Substitutions in a nanobody against an archaeal Roadblock/LAMTOR2 protein

The target was a Roadblock/LAMTOR2 domain-containing protein from Archaea.

Target sequence: MTSWVHPSIVKAAIVGEVAAIEGVSWCAISSIEGFIHEVEGAPAMFLEGIGSLVPSILNTASILLSNIELGKPRIVTLNGVDGILVVATINDSYSIVCKTKKGANLGMVRKQIKIACENLLPLL

Starting nanobody (VHH) sequence: QLQLVESGGGLVQAGGSMRLSCAASGTISDFIMGWHRQAPGKQRELVAKIDGGDADYDDSVKGRFTISRDNTKNTVYLQMNSLKVEDTAVYYCAAGPRKYNLAAYWGQGTQVTVSS

Here is the predicted structure of the unmutated complex.
């Protein structure tokens, strides 16, 4: 009898699907504690500096949105001169973090990130 | 997301039959559905799995258990015949999207006790 696939394999596959989009440099799952759980498209040392910064960005966004009565953050997009960083919340504890190159199809990337968050939710 | 609730468990004599039901909170037609069981002190094990109309079974229950589904009622069944004392366990319903072949959703379980 064919068994179910292990959740860790599926989490990696979902992250890989985002990372496979044209113009995406890498994709990862980040926790509120600052840990990086799944990574596709980048070496681990490339991500060493973002572990605590992502929760910091989300906390600041949460305070701002709460003060103007817009609720909890769902997605944060940072447009840099050389590319885009997208952070999307999965639940209160986990987020997807995705770096794109300049000129990536942000609409397609955000759409696939939304799908990925929905698929990751029962796994985290 | 999808919620699963098992029912139909209880006490049954060895050699008897029992039918378990798993009611889902939403459409199950695109899901792979499965039944697992966990005996005291043992690991949870996959008993039966159904993908569309294709059913598959653990060797220990093959020929005695039948998994089936009714997509119009969002319900999955496990018909258990010729029950043995070693079938005593908590039985769990599981569901996963076909794309990943992953047990993403789980019920809380129903106790089946087979007495000699």
């Amino acid at each position: 009898m064919t068994s179910w696939v292990h959740p860790s394999i599926v989490k990696a596959a979902i992250v890989g699907e985002v990372a496979a989009i044209e113009g995406v440099s890498w994709c990862a799952i980040s926790s509120i504690e600052g840990f990086i759980h799944e990574v596709e498209g980048a070496p681990a040392m490339f991500l060493e500096g973002i572990g605590s910064l992502v929760p910091s960005i989300l906390n600041t966004a949460s305070i701002l949105l709460s003060n103007i009565e817009l609720g909890k953050p769902r997605i944060v997009t940072l447009n840099g001169v050389d590319g885009i960083l997208v952070v999307a919340t999965i639940n209160d504890s986990y987020s997807i973090v995705c770096k794109t190159k300049k000129g990536a199809n942000l609409g397609m990337v955000r759409k696939q990130i939304k799908i990925a968050c929905e698929n990751l939710l029962p796994l985290l | 997301q999808l919620q699963l609730v098992e029912s139909g468990g209880g006490l049954v004599q060895a050699g008897g039959s029992m039918r378990l039901s798993c009611a889902a909170s939403g459409t199950i037609s695109d899901f792979i559905m499965g039944w697992h069981r966990q005996a005291p002190g043992k690991q949870r094990e996959l008993v039966a799995k159904i993908d569309g109309g294709d059913a598959d079974y653990d060797d220990s229950v093959k020929g005695r258990f039948t998994i089936s589904r009714d997509n119009t009622k969002n319900t999955v069944y496990l018909q258990m015949n010729s029950l043995k004392v070693e079938d005593t366990a908590v039985y769990y319903c599981a569901a996963g999207p076909r794309k990943y072949n992953l047990a993403a959703y789980w019920g809380q379980g129903t106790q089946v006790t087979v007495s000699s």

All structures and binding outcomes here were predicted from computed models of the complex, not measured.

1. The first step, L102D in the binder's CDR3 (numbered sequentially, not by an antibody scheme), reduced predicted binding. Neither the starting design nor the variant could be placed reliably on the target, so no contacts explained why trading a hydrophobic side chain for a charged one hurt. The starting sequence remained the best design so far.

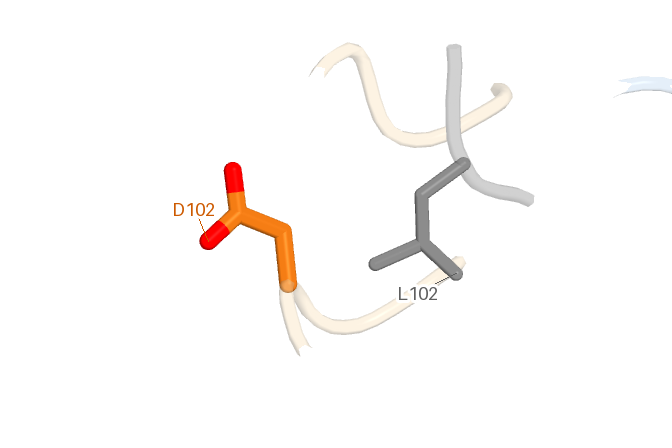
L102D, with the old binder laid onto the new pose and no target residue near enough to draw; close-ups show the old side chain in gray, the new one in orange and target residues in blue. These views use one predicted model apiece and draw its polar contacts as dashes; the text goes by what most predictions agree on, which may be fewer bonds.

2. With L102A, the modelled interaction also got weaker than at the start. Alanine kept the position nonpolar but removed most of its bulk. The binding mode was again uncertain, so the loss could not be tied to any part of the target, and leucine stayed.

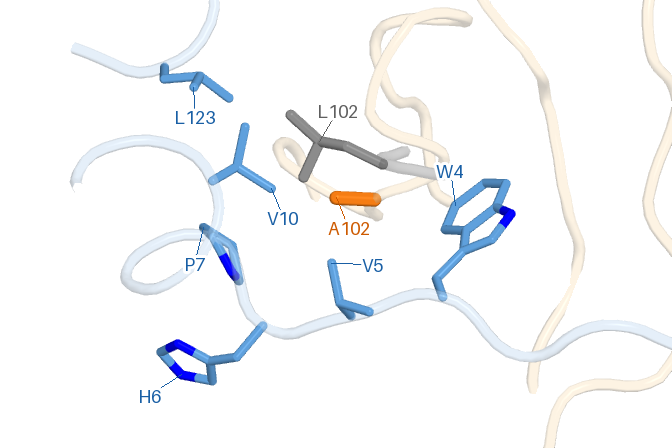
L102A in the binder, with target residues W4, V5, H6, P7, V10 and L123.

3. G52D+P97R improved predicted binding. There was no trustworthy earlier pose to compare with, but in the new model D52 in CDR2 made no consistent contact with the target, while R97 in CDR3 just grazed the target's helical residue N119. Replacing proline frees the backbone, and arginine adds a long side chain that can donate hydrogen bonds, so either effect may have helped CDR3 settle. Because the substitutions came together, neither could be given the credit. Both were carried forward.

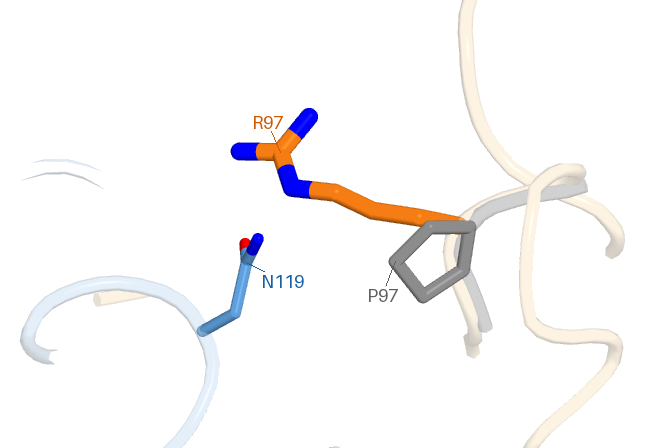
P97R in the binder, beside target residue N119.

4. Y57L, in CDR2, made the modelled interaction stronger. Tyrosine had only brushed M1 at the target's N-terminus, and leucine did the same, so the contacts did not account for the gain. A smaller side chain may have been easier to accommodate at this edge of the interface. L57 joined D52 and R97 in the best design so far.

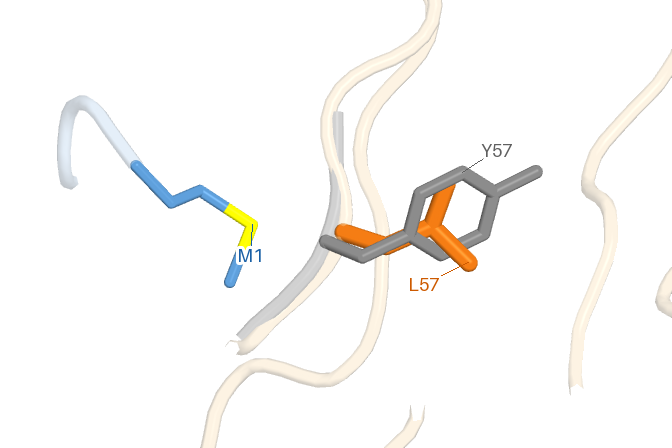
Y57L in the binder, beside target residue M1.

5. Predicted binding was greatly reduced by N101P. The binder's N101 had lain against target W4 and V5, hydrogen bonding to the backbone of S3 and pairing its own backbone with that of V5. The proline variant had no dependable placement. Proline lacks a backbone NH and restricts the shape of a loop, so it probably disrupted the way CDR3 ran alongside the target's N-terminal segment. N101 was retained.

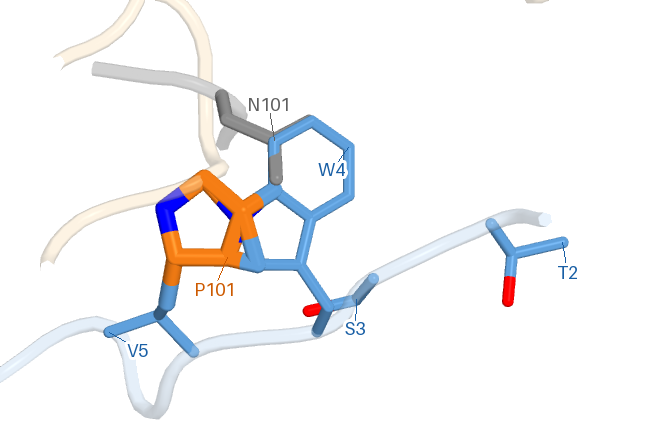
N101P in the binder, with target residues T2, S3, W4 and V5.

6. The next step combined L57Y+L102P, and the modelled interaction got much weaker. Beforehand, the binder's L57 had been in marginal contact with target M1, and L102 had rested on a nonpolar patch formed by target P7, V10 and L123. Afterwards the pose was uncertain. Restoring tyrosine undid the gain of step 4, and the size of the drop suggested that proline added a cost of its own, perhaps by distorting CDR3. Neither substitution was kept.

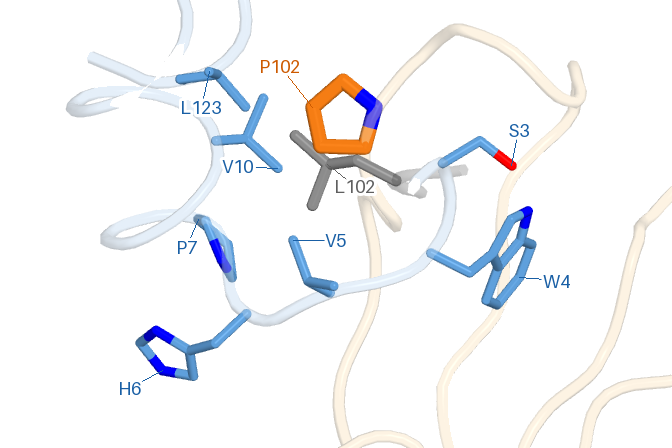
L102P in the binder, with target residues including W4, P7, V10 and L123.

7. I32V+Y100H sharply reduced predicted binding. In the best design so far, I32 in CDR1 touched target W4, while Y100 in CDR3 lay against target V10, I14, E17 and N119 and hydrogen bonded to E17. The variant found no convincing binding mode. Valine is one carbon smaller than isoleucine, and histidine is shorter and more polar than tyrosine, so either site could have lost its fit. This step could not separate the two effects, and the pair was discarded.

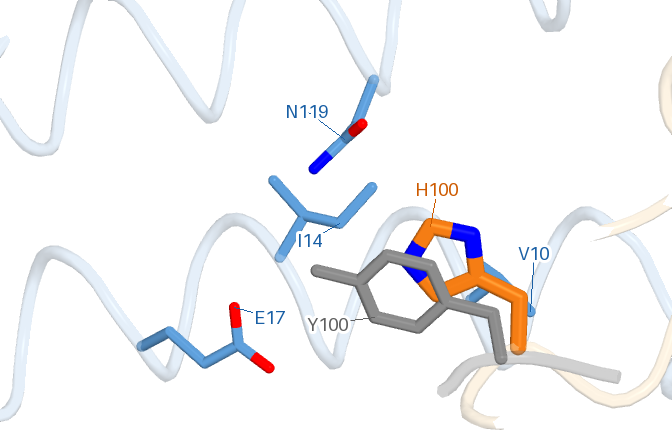
Y100H, with the variant laid onto the earlier design's pose beside target residues V10, I14, E17 and N119.

8. After A104K, the modelled interaction was far weaker. The small methyl group of the binder's A104 had sat against target P122, whereas the lysine variant could not be positioned with confidence. A close nonpolar contact of this kind probably left little room for a long side chain and offered nothing to offset its charge. Alanine stayed.

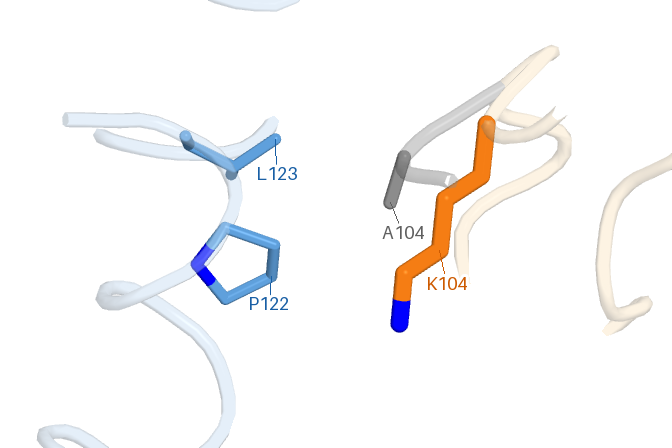
A104K in the binder, with target residues P122 and L123.

9. L102I greatly improved predicted binding. Isoleucine met the same target residues as leucine, namely P7, V10 and L123, so the gain did not come from a new partner. The two side chains are the same size, but isoleucine branches closer to the backbone, which may have favored a better loop shape or a different fit on the patch. The contacts alone did not settle the matter. This variant became the best design so far.

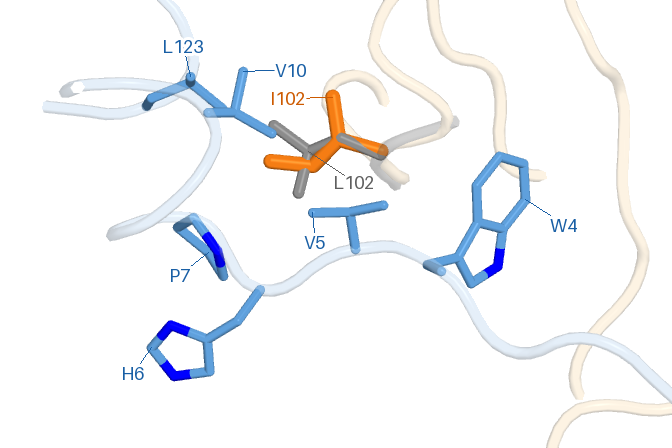
L102I in the binder, with target residues W4, V5, H6, P7, V10 and L123.

10. A103V left predicted binding much reduced. The binder's A103 had been in contact with target W4, and with valine there the model no longer gave a reliable pose. Binder residues I32 and K49 also bordered that tryptophan, so two extra methyl groups plausibly crowded a site that was already well filled. The substitution was dropped.

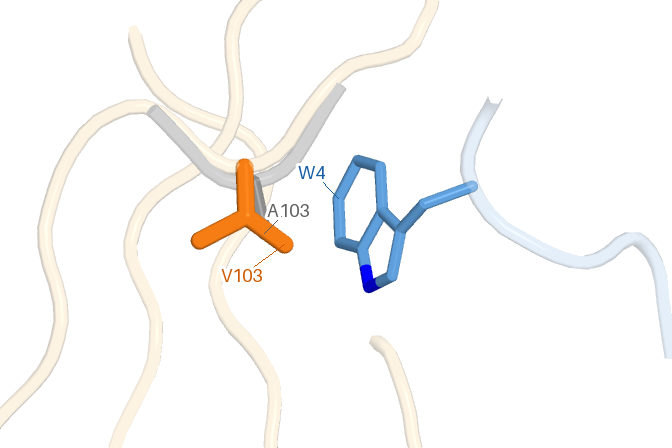
A103V in the binder, beside target residue W4.

11. Predicted binding was essentially unchanged by K49R in CDR2. Lysine had hydrogen bonded to the backbone of target T2 and leaned on W4. Arginine spread across target M1, T2 and W4 and bonded to the backbone of S3 instead. Elsewhere, binder D58 lost its contact with target M1, and binder R97 lost a hydrogen bond to target N119. The local gains and more distant losses may have roughly cancelled, and the best design so far kept K49.

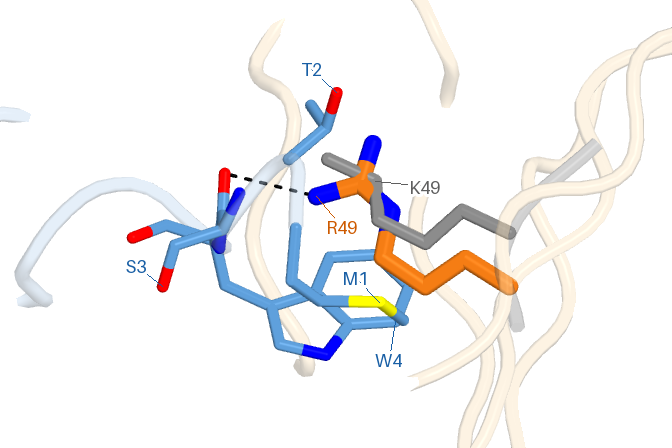
K49R in the binder, with target residues M1, T2, S3 and W4.

12. The modelled interaction got much weaker with N101Y. Tyrosine preserved the main-chain hydrogen bond to target V5 and lay against T2, S3 and W4, but gave up asparagine's packing on V5 and its bond to the S3 backbone. The binder also lost the hydrogen bonds from Q1 to the backbone of target E118 and from D56 to that of target T2, along with K49's contact with target W4. The bulky ring seemed to win its own contacts by shifting the rest of the interface. N101 again stayed.

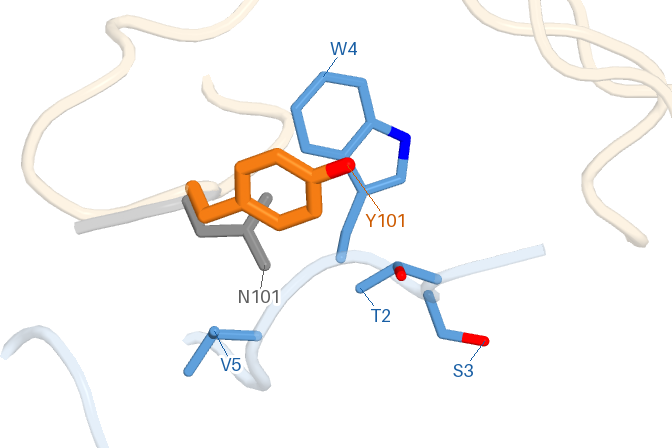
N101Y in the binder, with target residues T2, S3, W4 and V5.

13. Y105F caused a large reduction in predicted binding. Both aromatic rings rested on target P122, so the contacts offered no explanation. The only chemical difference was the hydroxyl group, which might have supported the binder's own loop structure or suited a partly exposed position. Tyrosine was retained.

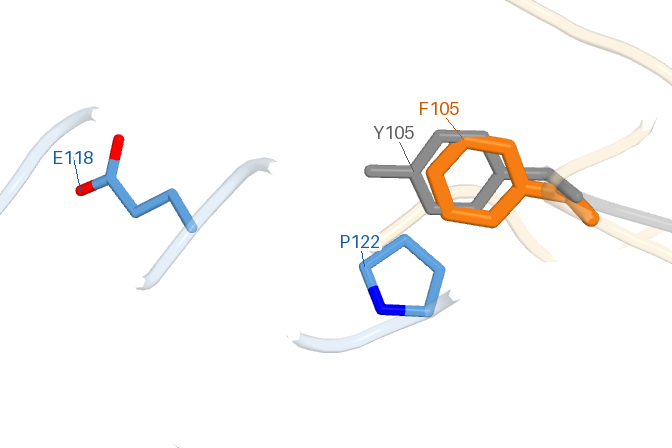
Y105F in the binder, with target residues E118 and P122.

14. With Y100F, the modelled interaction became far weaker. The binder's Y100 had covered target V10, I14, E17 and N119 and formed a hydrogen bond to E17, while the phenylalanine variant had no well-defined pose. Keeping the ring was evidently not enough, which pointed to the hydroxyl and its bond to E17 as an anchor. That reading also fitted step 7, where histidine may have been too short to make the same bond. Y100 stayed in place.

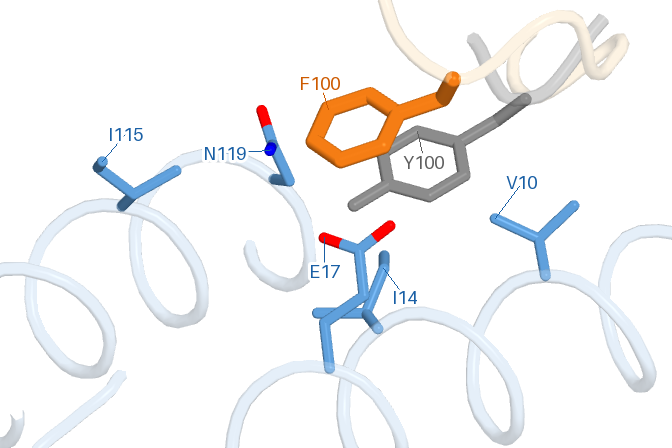
Y100F in the binder, with target residues V10, I14, E17, I115 and N119.

15. I102D improved predicted binding. Isoleucine had touched target P7, V10 and L123, whereas aspartate touched only V10, and the interface adjusted around it. Binder R97 now lay against target N119 and exchanged its earlier hydrogen bond to that residue for one to its backbone, and binder Y100 gained a bond to N119 too. Meanwhile, binder D56 and N101 lost their bonds to the backbones of target T2 and S3, respectively. The benefit may therefore have come from closer seating against N119. Aspartate at this position had hurt in step 1, before G52D, Y57L and P97R were present, so its effect appeared to depend on the surrounding sequence. D102 was carried forward.

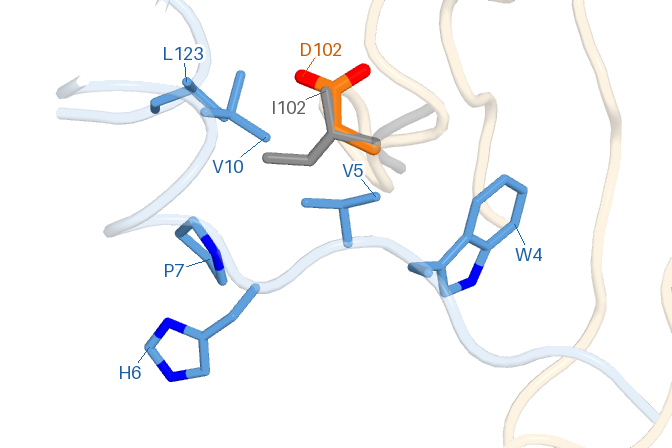
I102D in the binder, with target residues W4, V5, H6, P7, V10 and L123.

16. F31Y+R97P made the modelled interaction much weaker. F31 in CDR1 had had no lasting contact with the target, while R97 had packed against target N119 and hydrogen bonded to its backbone. The variant could not be placed reliably. Proline could not supply arginine's reach or hydrogen bonding, making it the likelier cause and agreeing with step 3, but position 97 was never changed alone. Both substitutions were rejected.

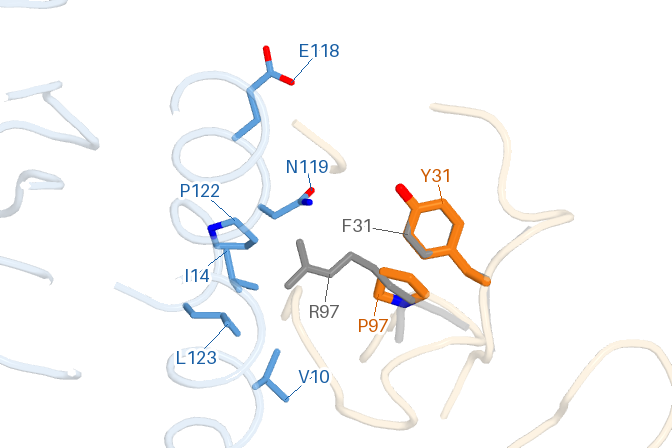
F31Y+R97P, with the variant laid onto the earlier design's pose beside target residues V10, I14, E118, N119, P122 and L123.

The best design overall came from step 15 and carried G52D+Y57L+P97R+L102D relative to the start. Its predicted binding was greatly improved over the starting nanobody's, and its interface was modelled with confidence.

Final sequence: QLQLVESGGGLVQAGGSMRLSCAASGTISDFIMGWHRQAPGKQRELVAKIDDGDADLDDSVKGRFTISRDNTKNTVYLQMNSLKVEDTAVYYCAAGRRKYNDAAYWGQGTQVTVSS

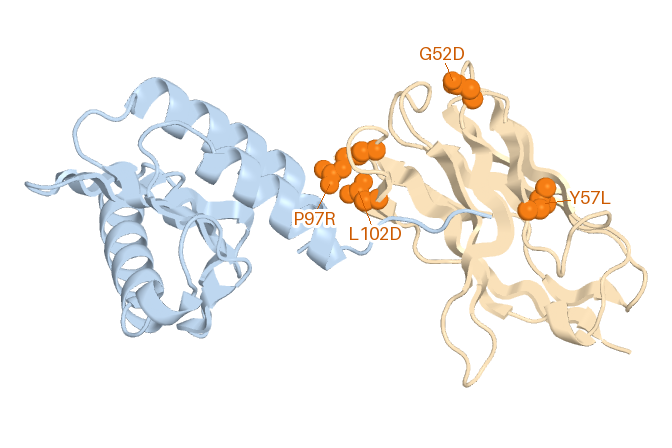
The whole final complex, with the target in pale blue, the binder in pale orange and the side chains that differ from the start as orange spheres.

Taken together, the predictions favored a binder that held both the target's N-terminal loop and the neighboring helical surface, mainly through CDR3. On the loop side, target W4 was surrounded by binder I32, H36, K49 and A103, with H36 supplying a hydrogen bond. Binder L46 and D56 met target M1, and binder N101 paired with the backbone of target V5. Here the models preferred a small alanine at 103 and a compact, polar asparagine at 101, while either lysine or arginine served at 49.

On the helical side, they favored tyrosine at binder position 100, with its ring on target V10 and I14 and hydrogen bonds to E17 and N119. Binder K99 formed a salt bridge with target E17, R97 reached target N119, and Q1 touched target L121. Target P122 was best matched by the binder's small A104 and aromatic Y105. Position 102 followed no simple hydrophobic rule: in the improved background, isoleucine outperformed leucine and aspartate did better still. Leucine was also preferred at 57, despite hardly meeting the target.

The predictions argued against enlarging binder positions 101, 103 or 104, removing the hydroxyl from Y100 or Y105, and putting proline at 101. Proline at 97 or 102 looked unfavorable too, although that evidence came only from paired substitutions.